The starting design is a nanobody (VHH) modelled against a TetR family transcriptional regulator from Lysobacter.

Target sequence: MDAKDAFQEGQLTAMQWALLALIEASPSRDSICATALRGVAAHDERYRQSDHSPAVREEFLKGLHTVADLLFAPRGNT

Starting nanobody: QVQLQESGGGLVQAGGSLRLSCAASGITFSMGALAWYRQTPGKQRERIAIIGNSDITYYVDSVKGRFTISRDDAKNTMYLQMNSLIPEDTAVYYCNLIRTTRGVLEDFWGRGTQVTVSS

Folding the sequences together gives this model.
Amino acid sequence: MDAKDAFQEGQLTAMQWALLALIEASPSRDSICATALRGVAAHDERYRQSDHSPAVREEFLKGLHTVADLLFAPRGNT
Amino acid sequence: QVQLQESGGGLVQAGGSLRLSCAASGITFSMGALAWYRQTPGKQRERIAIIGNSDITYYVDSVKGRFTISRDDAKNTMYLQMNSLIPEDTAVYYCNLIRTTRGVLEDFWGRGTQVTVSS
């Protein structure tokens, strides 16, 4: 990983911390997460159908799912 | 088959500490978020701590500063260090792995371990 990639990772990490704090504080969390997951699903499908190389698609989808795993995990509905 | 198994629960006096572990088989933690939930009888299961694969964490207010979630992906294990325990922490504790595929959250649960904090 070069220095420019590390810079961008720092920016994304800070954004994830902020978004997680905001989502968890919201009284509308379930609605926000459901809407966001629909967008994730649309981008997942778009990238799977794209002209990008398999390696580029795999990395994009990994990043997309990693953030969704963290931000949209259920709070406590069983 | 995917199995998550908690350990380290038990009876402890108020002010004490426990360390819970969750080991996985049939799946690796490396590409998921990991969480601890707890449940008391008659109530919904609540997520008390979550850790992402980049070690970003969130805690509910009732455990902040007392509990620490951590992960060791090389050992395929997650931990919850519980300090300054109070009777209100008495619950069944569950480990949880969260993964997203095609915009759908999948979660995998352990069977739970009882923690009882006596006054």

All structures and binding changes here are computed, not measured in the laboratory. Residues are numbered sequentially along each chain, without an antibody numbering scheme.

The binder's CDR2 lies against target helices, with I50 and I56 sharing the target's L70. CDR1 meets the target's K62 and D69, while CDR3 hydrogen bonds to its D44, H65 and D69. Binder framework residues Y37 and R47 hold the backbone of a target loop around P74. This design is the first baseline.

## Design 1: position 50

The mutation is I to V at position 50, where isoleucine rests against the target's L70. Predicted affinity stands far below that of the baseline. No reliable pose emerges, suggesting that this hydrophobic contact cannot spare even one carbon.

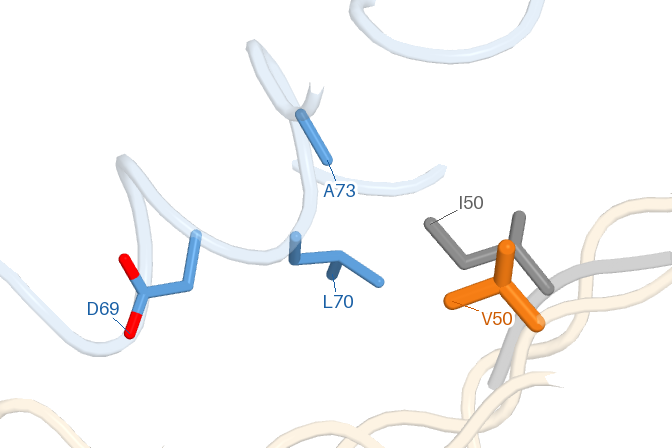
I to V at position 50, with the old side chain gray, the new one orange, and target D69, L70 and A73 blue. Here and below, any dashes link polar atoms that lie close in one sampled model; a bond that most other predictions lack is treated as absent in the text.

## Design 2: position 107

D to Q at position 107 replaces a CDR3 residue with no lasting target contact. Predicted binding is enhanced, and this becomes the baseline. Glutamine meets the target's P74, while binder Y37 and I98 gain contacts with target G76 and D69, respectively. A longer, neutral side chain probably lies more comfortably against proline.

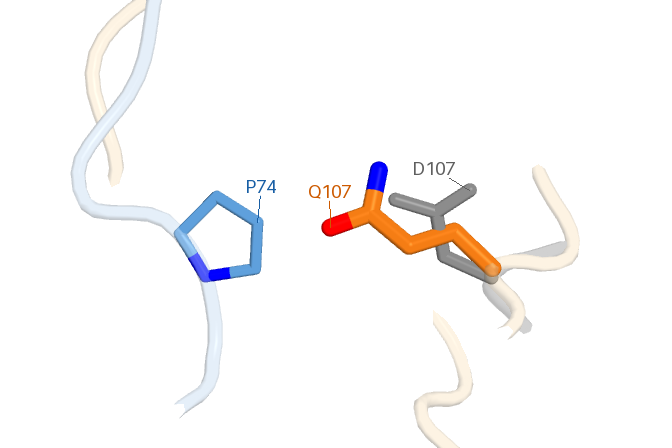
D to Q at position 107, beside target P74.

## Design 3: positions 52, 56 and 105

This design combines G to S at position 52, I to T at 56 and L to Y at 105. On the target, the glycine grazes L70, the isoleucine covers T13, Q16, W17 and L70, and the leucine meets F72 and P74. The modelled complex is weaker. Serine packs against target L70 and tyrosine adds hydrogen bonds to the loop, but threonine keeps only L70. That lost coverage may outweigh the gains, though no mutation is isolated.

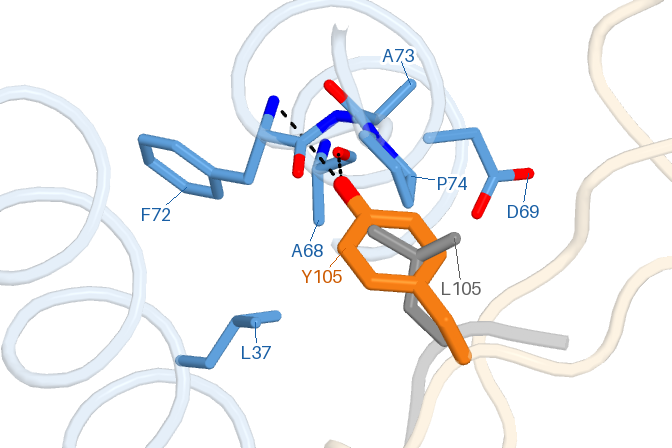
L to Y at position 105, near target L37, F72, A73 and P74.

## Design 4: position 32

G to K at position 32 changes a CDR1 residue that brushes the target's D69. Computed affinity rises above the baseline's, so lysine is carried forward. It too only brushes D69, although binder R47 gains a hydrogen bond to the backbone of target P74. Charge attraction may help, but no salt bridge appears.

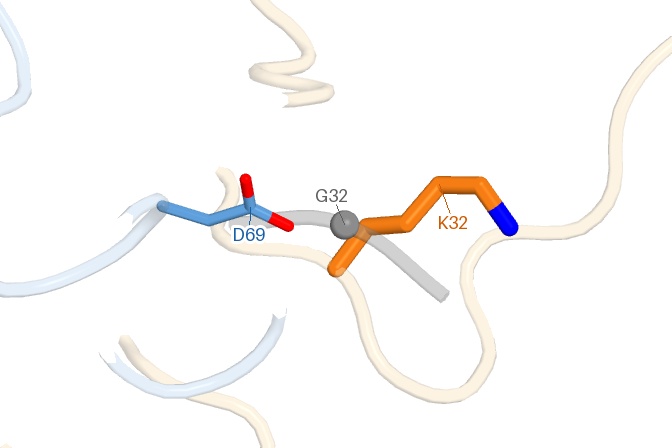
G to K at position 32, beside target D69.

## Design 5: position 50

I to W at position 50 alters the contact with the target's L70. Predicted binding is greatly reduced, and the nanobody has no dependable placement. Since valine also fares badly, the site probably requires a close match in size and shape.

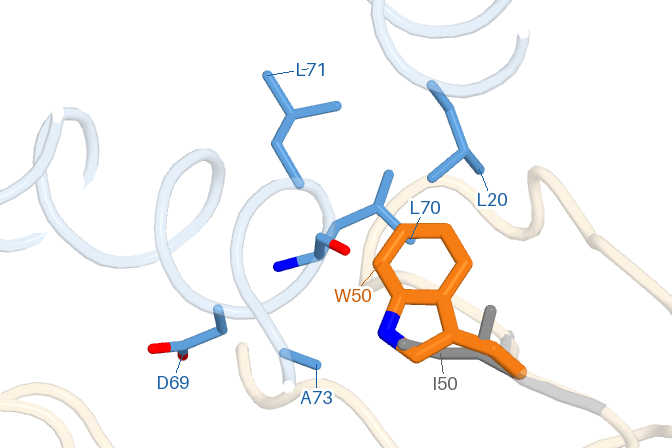
I to W at position 50, overlaid on the earlier pose near target L20, L70 and A73.

## Design 6: positions 51, 57 and 105

I to F at position 51 and T to N at 57 accompany L to Y at 105. The first two original residues skim target L70 and the W17 and L20 pair, respectively, while the leucine meets target F72 and P74. The complex is predicted to be far weaker. Without a trustworthy pose, the cause remains unassigned.

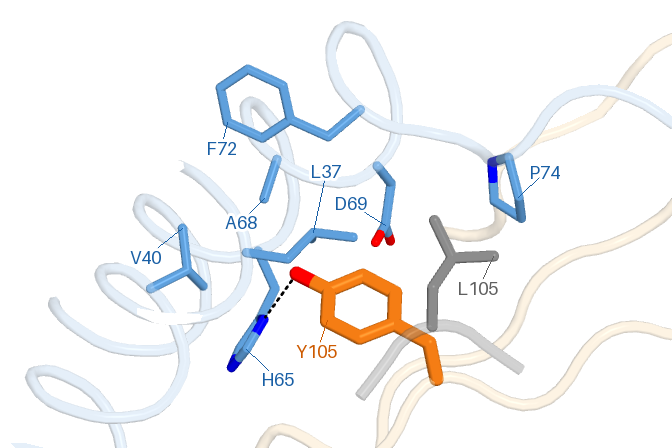
L to Y at position 105, near target L37, F72 and P74.

## Design 7: positions 33, 55 and 100

The mutations are A to V at position 33, D to G at 55 and T to S at 100. On the target, the alanine touches D69, the aspartate grazes W17, and the threonine hydrogen bonds to H65 and D69 while contacting A68. Expected affinity falls far below the baseline's, with no reliable pose. Crowding by valine or loss of threonine's methyl group could disturb the fit around target D69.

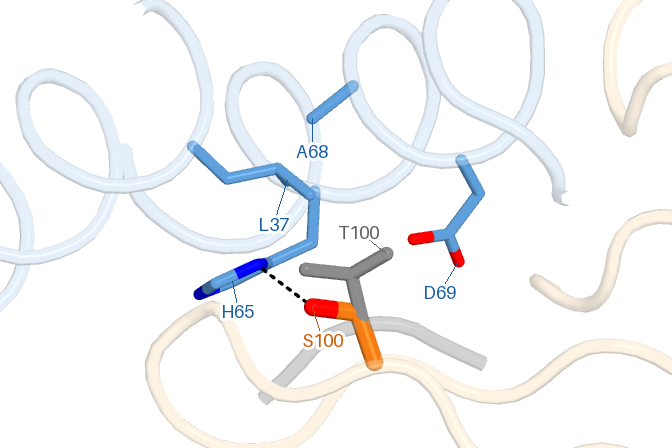
T to S at position 100, near target H65, A68 and D69.

## Design 8: position 103

G to L at position 103 replaces a glycine lying lightly against target L37, V40, A41 and H65. Modelled binding is sharply reduced. Leucine reaches target A41, but binder R102 loses its hold on target D44, and binder R47 its bond to target P74. The CDR3 loop may need glycine's small size or flexibility.

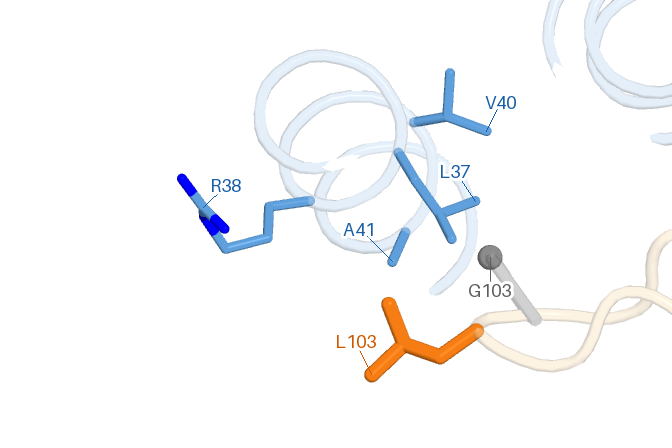
G to L at position 103, near target L37, V40 and A41.

## Design 9: position 98

I to Y at position 98 changes a residue seated against target D69 and A73. With tyrosine introduced, the predicted complex is much weaker. No convincing pose is found, perhaps because the ring is too large for the space.

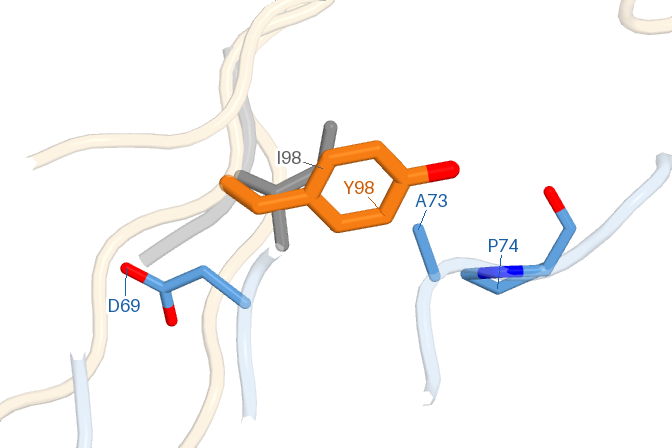
I to Y at position 98, overlaid on the earlier pose near target D69, A73 and P74.

## Design 10: positions 33, 105 and 107

A to T at position 33 joins L to N at 105 and Q to N at 107. Between them, the original residues contact target D69, F72 and P74. Predicted affinity stands far below the baseline's. The pose is uncertain, but short polar asparagines plausibly suit the target's nonpolar rings poorly, and threonine may also contribute.

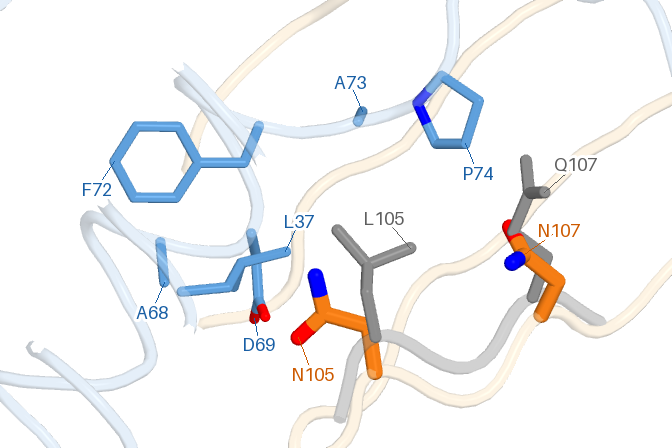
L to N at position 105 and Q to N at 107, overlaid on the earlier pose near target F72 and P74.

## Design 11: position 101

T to I at position 101 replaces a residue just reaching target R48 and H65. Computed binding is essentially unaltered, and the baseline stays. Isoleucine only grazes that histidine, so its nonpolar surface probably finds little to cover.

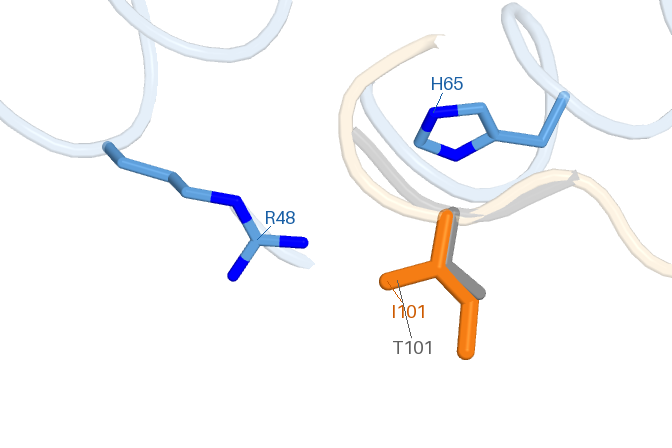
T to I at position 101, near target R48 and H65.

## Design 12: positions 52, 55 and 58

Here G to N at position 52 comes with D to T at 55 and Y to A at 58. The glycine and aspartate brush target L70 and W17, respectively, and the tyrosine lies across target L20 and E24. The modelled complex is weaker. Asparagine packs against target L70, but alanine retains only L20. Losing the aromatic ring is a plausible cause, though untested alone.

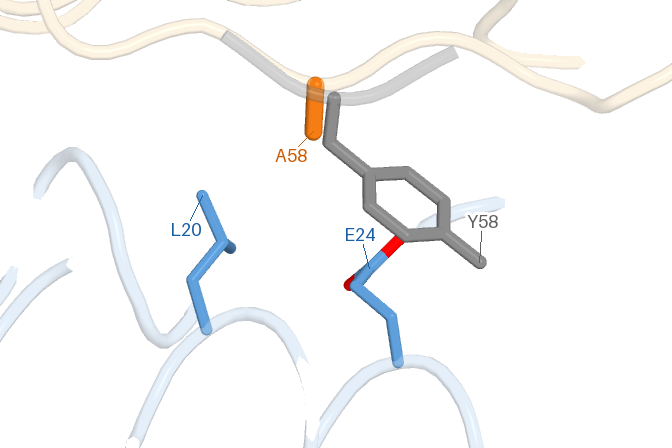
Y to A at position 58, near target L20 and E24.

## Design 13: positions 52, 103 and 105

The mutations are G to K at position 52, G to D at 103 and L to M at 105. The glycines skim target L70 and the patch around target V40, while the leucine meets target F72 and P74. Expected affinity drops far below the baseline's, without a credible pose. Charged side chains may fit poorly beside those nonpolar surfaces, although methionine's effect cannot be separated.

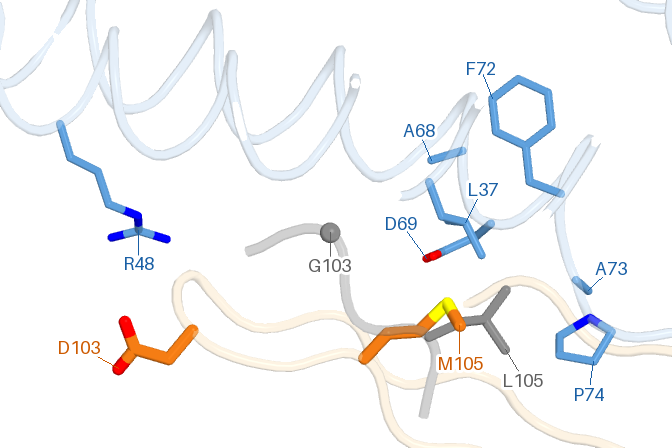
L to M at position 105 and G to D at 103, near target L37, R48, F72 and P74.

## Design 14: position 57

T to P at position 57 changes a residue in light contact with target W17 and L20. Predicted binding is greatly reduced. Proline still grazes the tryptophan, so the contacts explain little. Its rigid ring and missing amide hydrogen may strain CDR2.

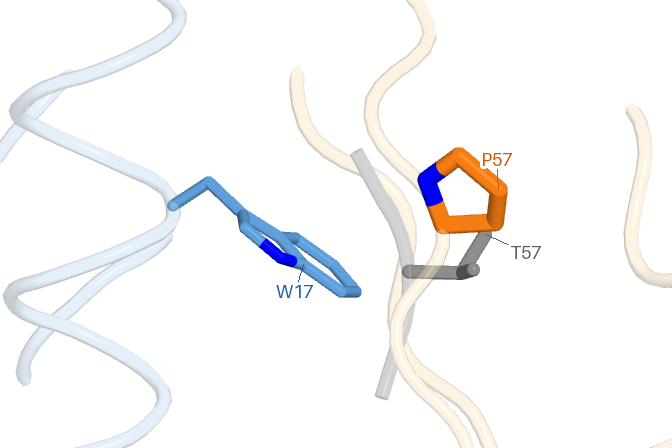
T to P at position 57, beside target W17.

## Design 15: position 101

T to L at position 101 replaces the threonine skimming target R48 and H65. The computed complex is about as tight, and the baseline stays. Like isoleucine, leucine merely brushes the histidine, suggesting that hydrophobic bulk adds little here.

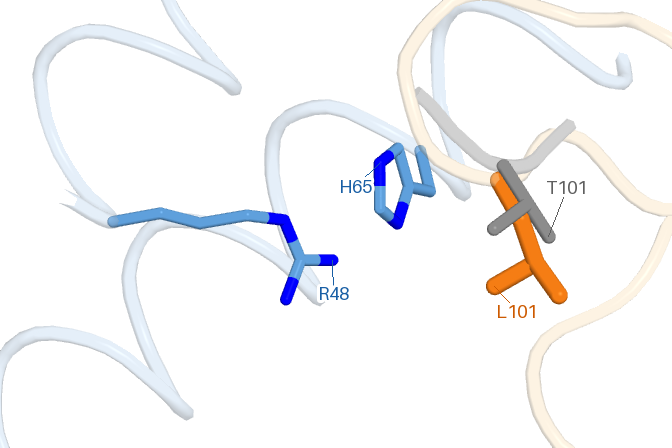
T to L at position 101, near target R48 and H65.

## Design 16: positions 54, 57 and 101

S to N at position 54 accompanies T to V at 57 and T to D at 101. The serine has no steady partner, while the threonines lightly touch target W17, L20, R48 and H65 between them. Predicted affinity stands above the baseline's, and all three mutations are kept. On the target, asparagine hydrogen bonds to Q16, valine packs against W17, and aspartate forms a salt bridge with R48 despite the like charge of nearby D44. Each pairing could help, but their shares are unknown.

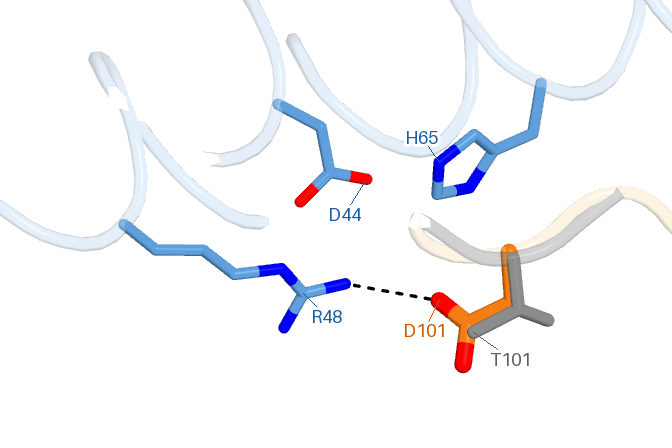
T to D at position 101, near target D44, R48 and H65.

## Design 17: positions 32, 54 and 107

This design makes K to G at position 32, N to S at 54 and Q to A at 107. The outgoing residues respectively graze target D69, hydrogen bond to target Q16 and rest on target P74. Modelled binding is strongly reduced, so the baseline stays. The hydrogen bond and proline contact both vanish, and these losses, along with the lysine's removal, probably add up.

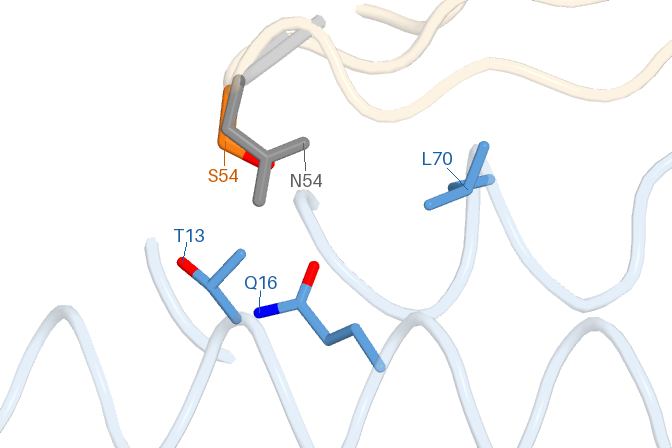
N to S at position 54, near target T13, Q16 and L70.

## What the target favors

Design 16 is the best overall, with predicted binding far stronger than the start's. It carries K32, N54, V57, D101 and Q107.

Final sequence: QVQLQESGGGLVQAGGSLRLSCAASGITFSMKALAWYRQTPGKQRERIAIIGNNDIVYYVDSVKGRFTISRDDAKNTMYLQMNSLIPEDTAVYYCNLIRTDRGVLEQFWGRGTQVTVSS

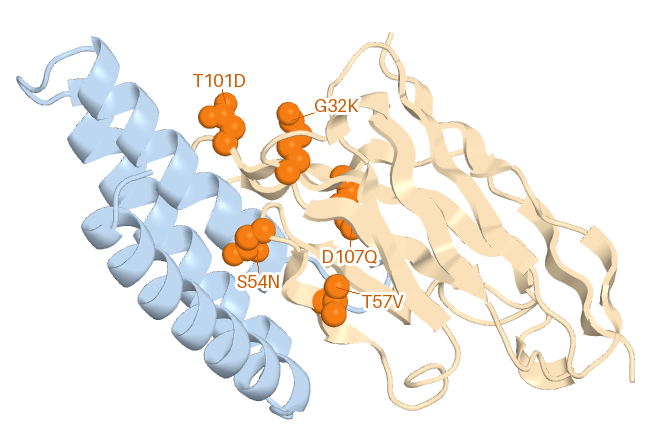
The final complex, with the target pale blue, the binder pale orange, and side chains that differ from the start as orange spheres.

The predictions favor a closely fitted hydrophobic center, with binder I50 and I56 on target L70 and binder I98 on target A73. Around it, the best design retains Y58 and L105 for packing, a small A33, and hydrogen bonds from Y37, R47, T100 and R102. Support for these surrounding residues, and for I56, comes only from contacts or combined mutations.

At the binder's edges, the predictions favor lysine at 32 and glutamine at 107 individually. As a group, they favor a hydrogen bonding amide at 54, a small hydrophobe at 57 and an acid at 101 facing target R48.

They disfavor shrinking or enlarging binder I50, tyrosine at 98, proline at 57 and bulk at 103. Extra hydrophobic surface at 101 brings no predicted gain.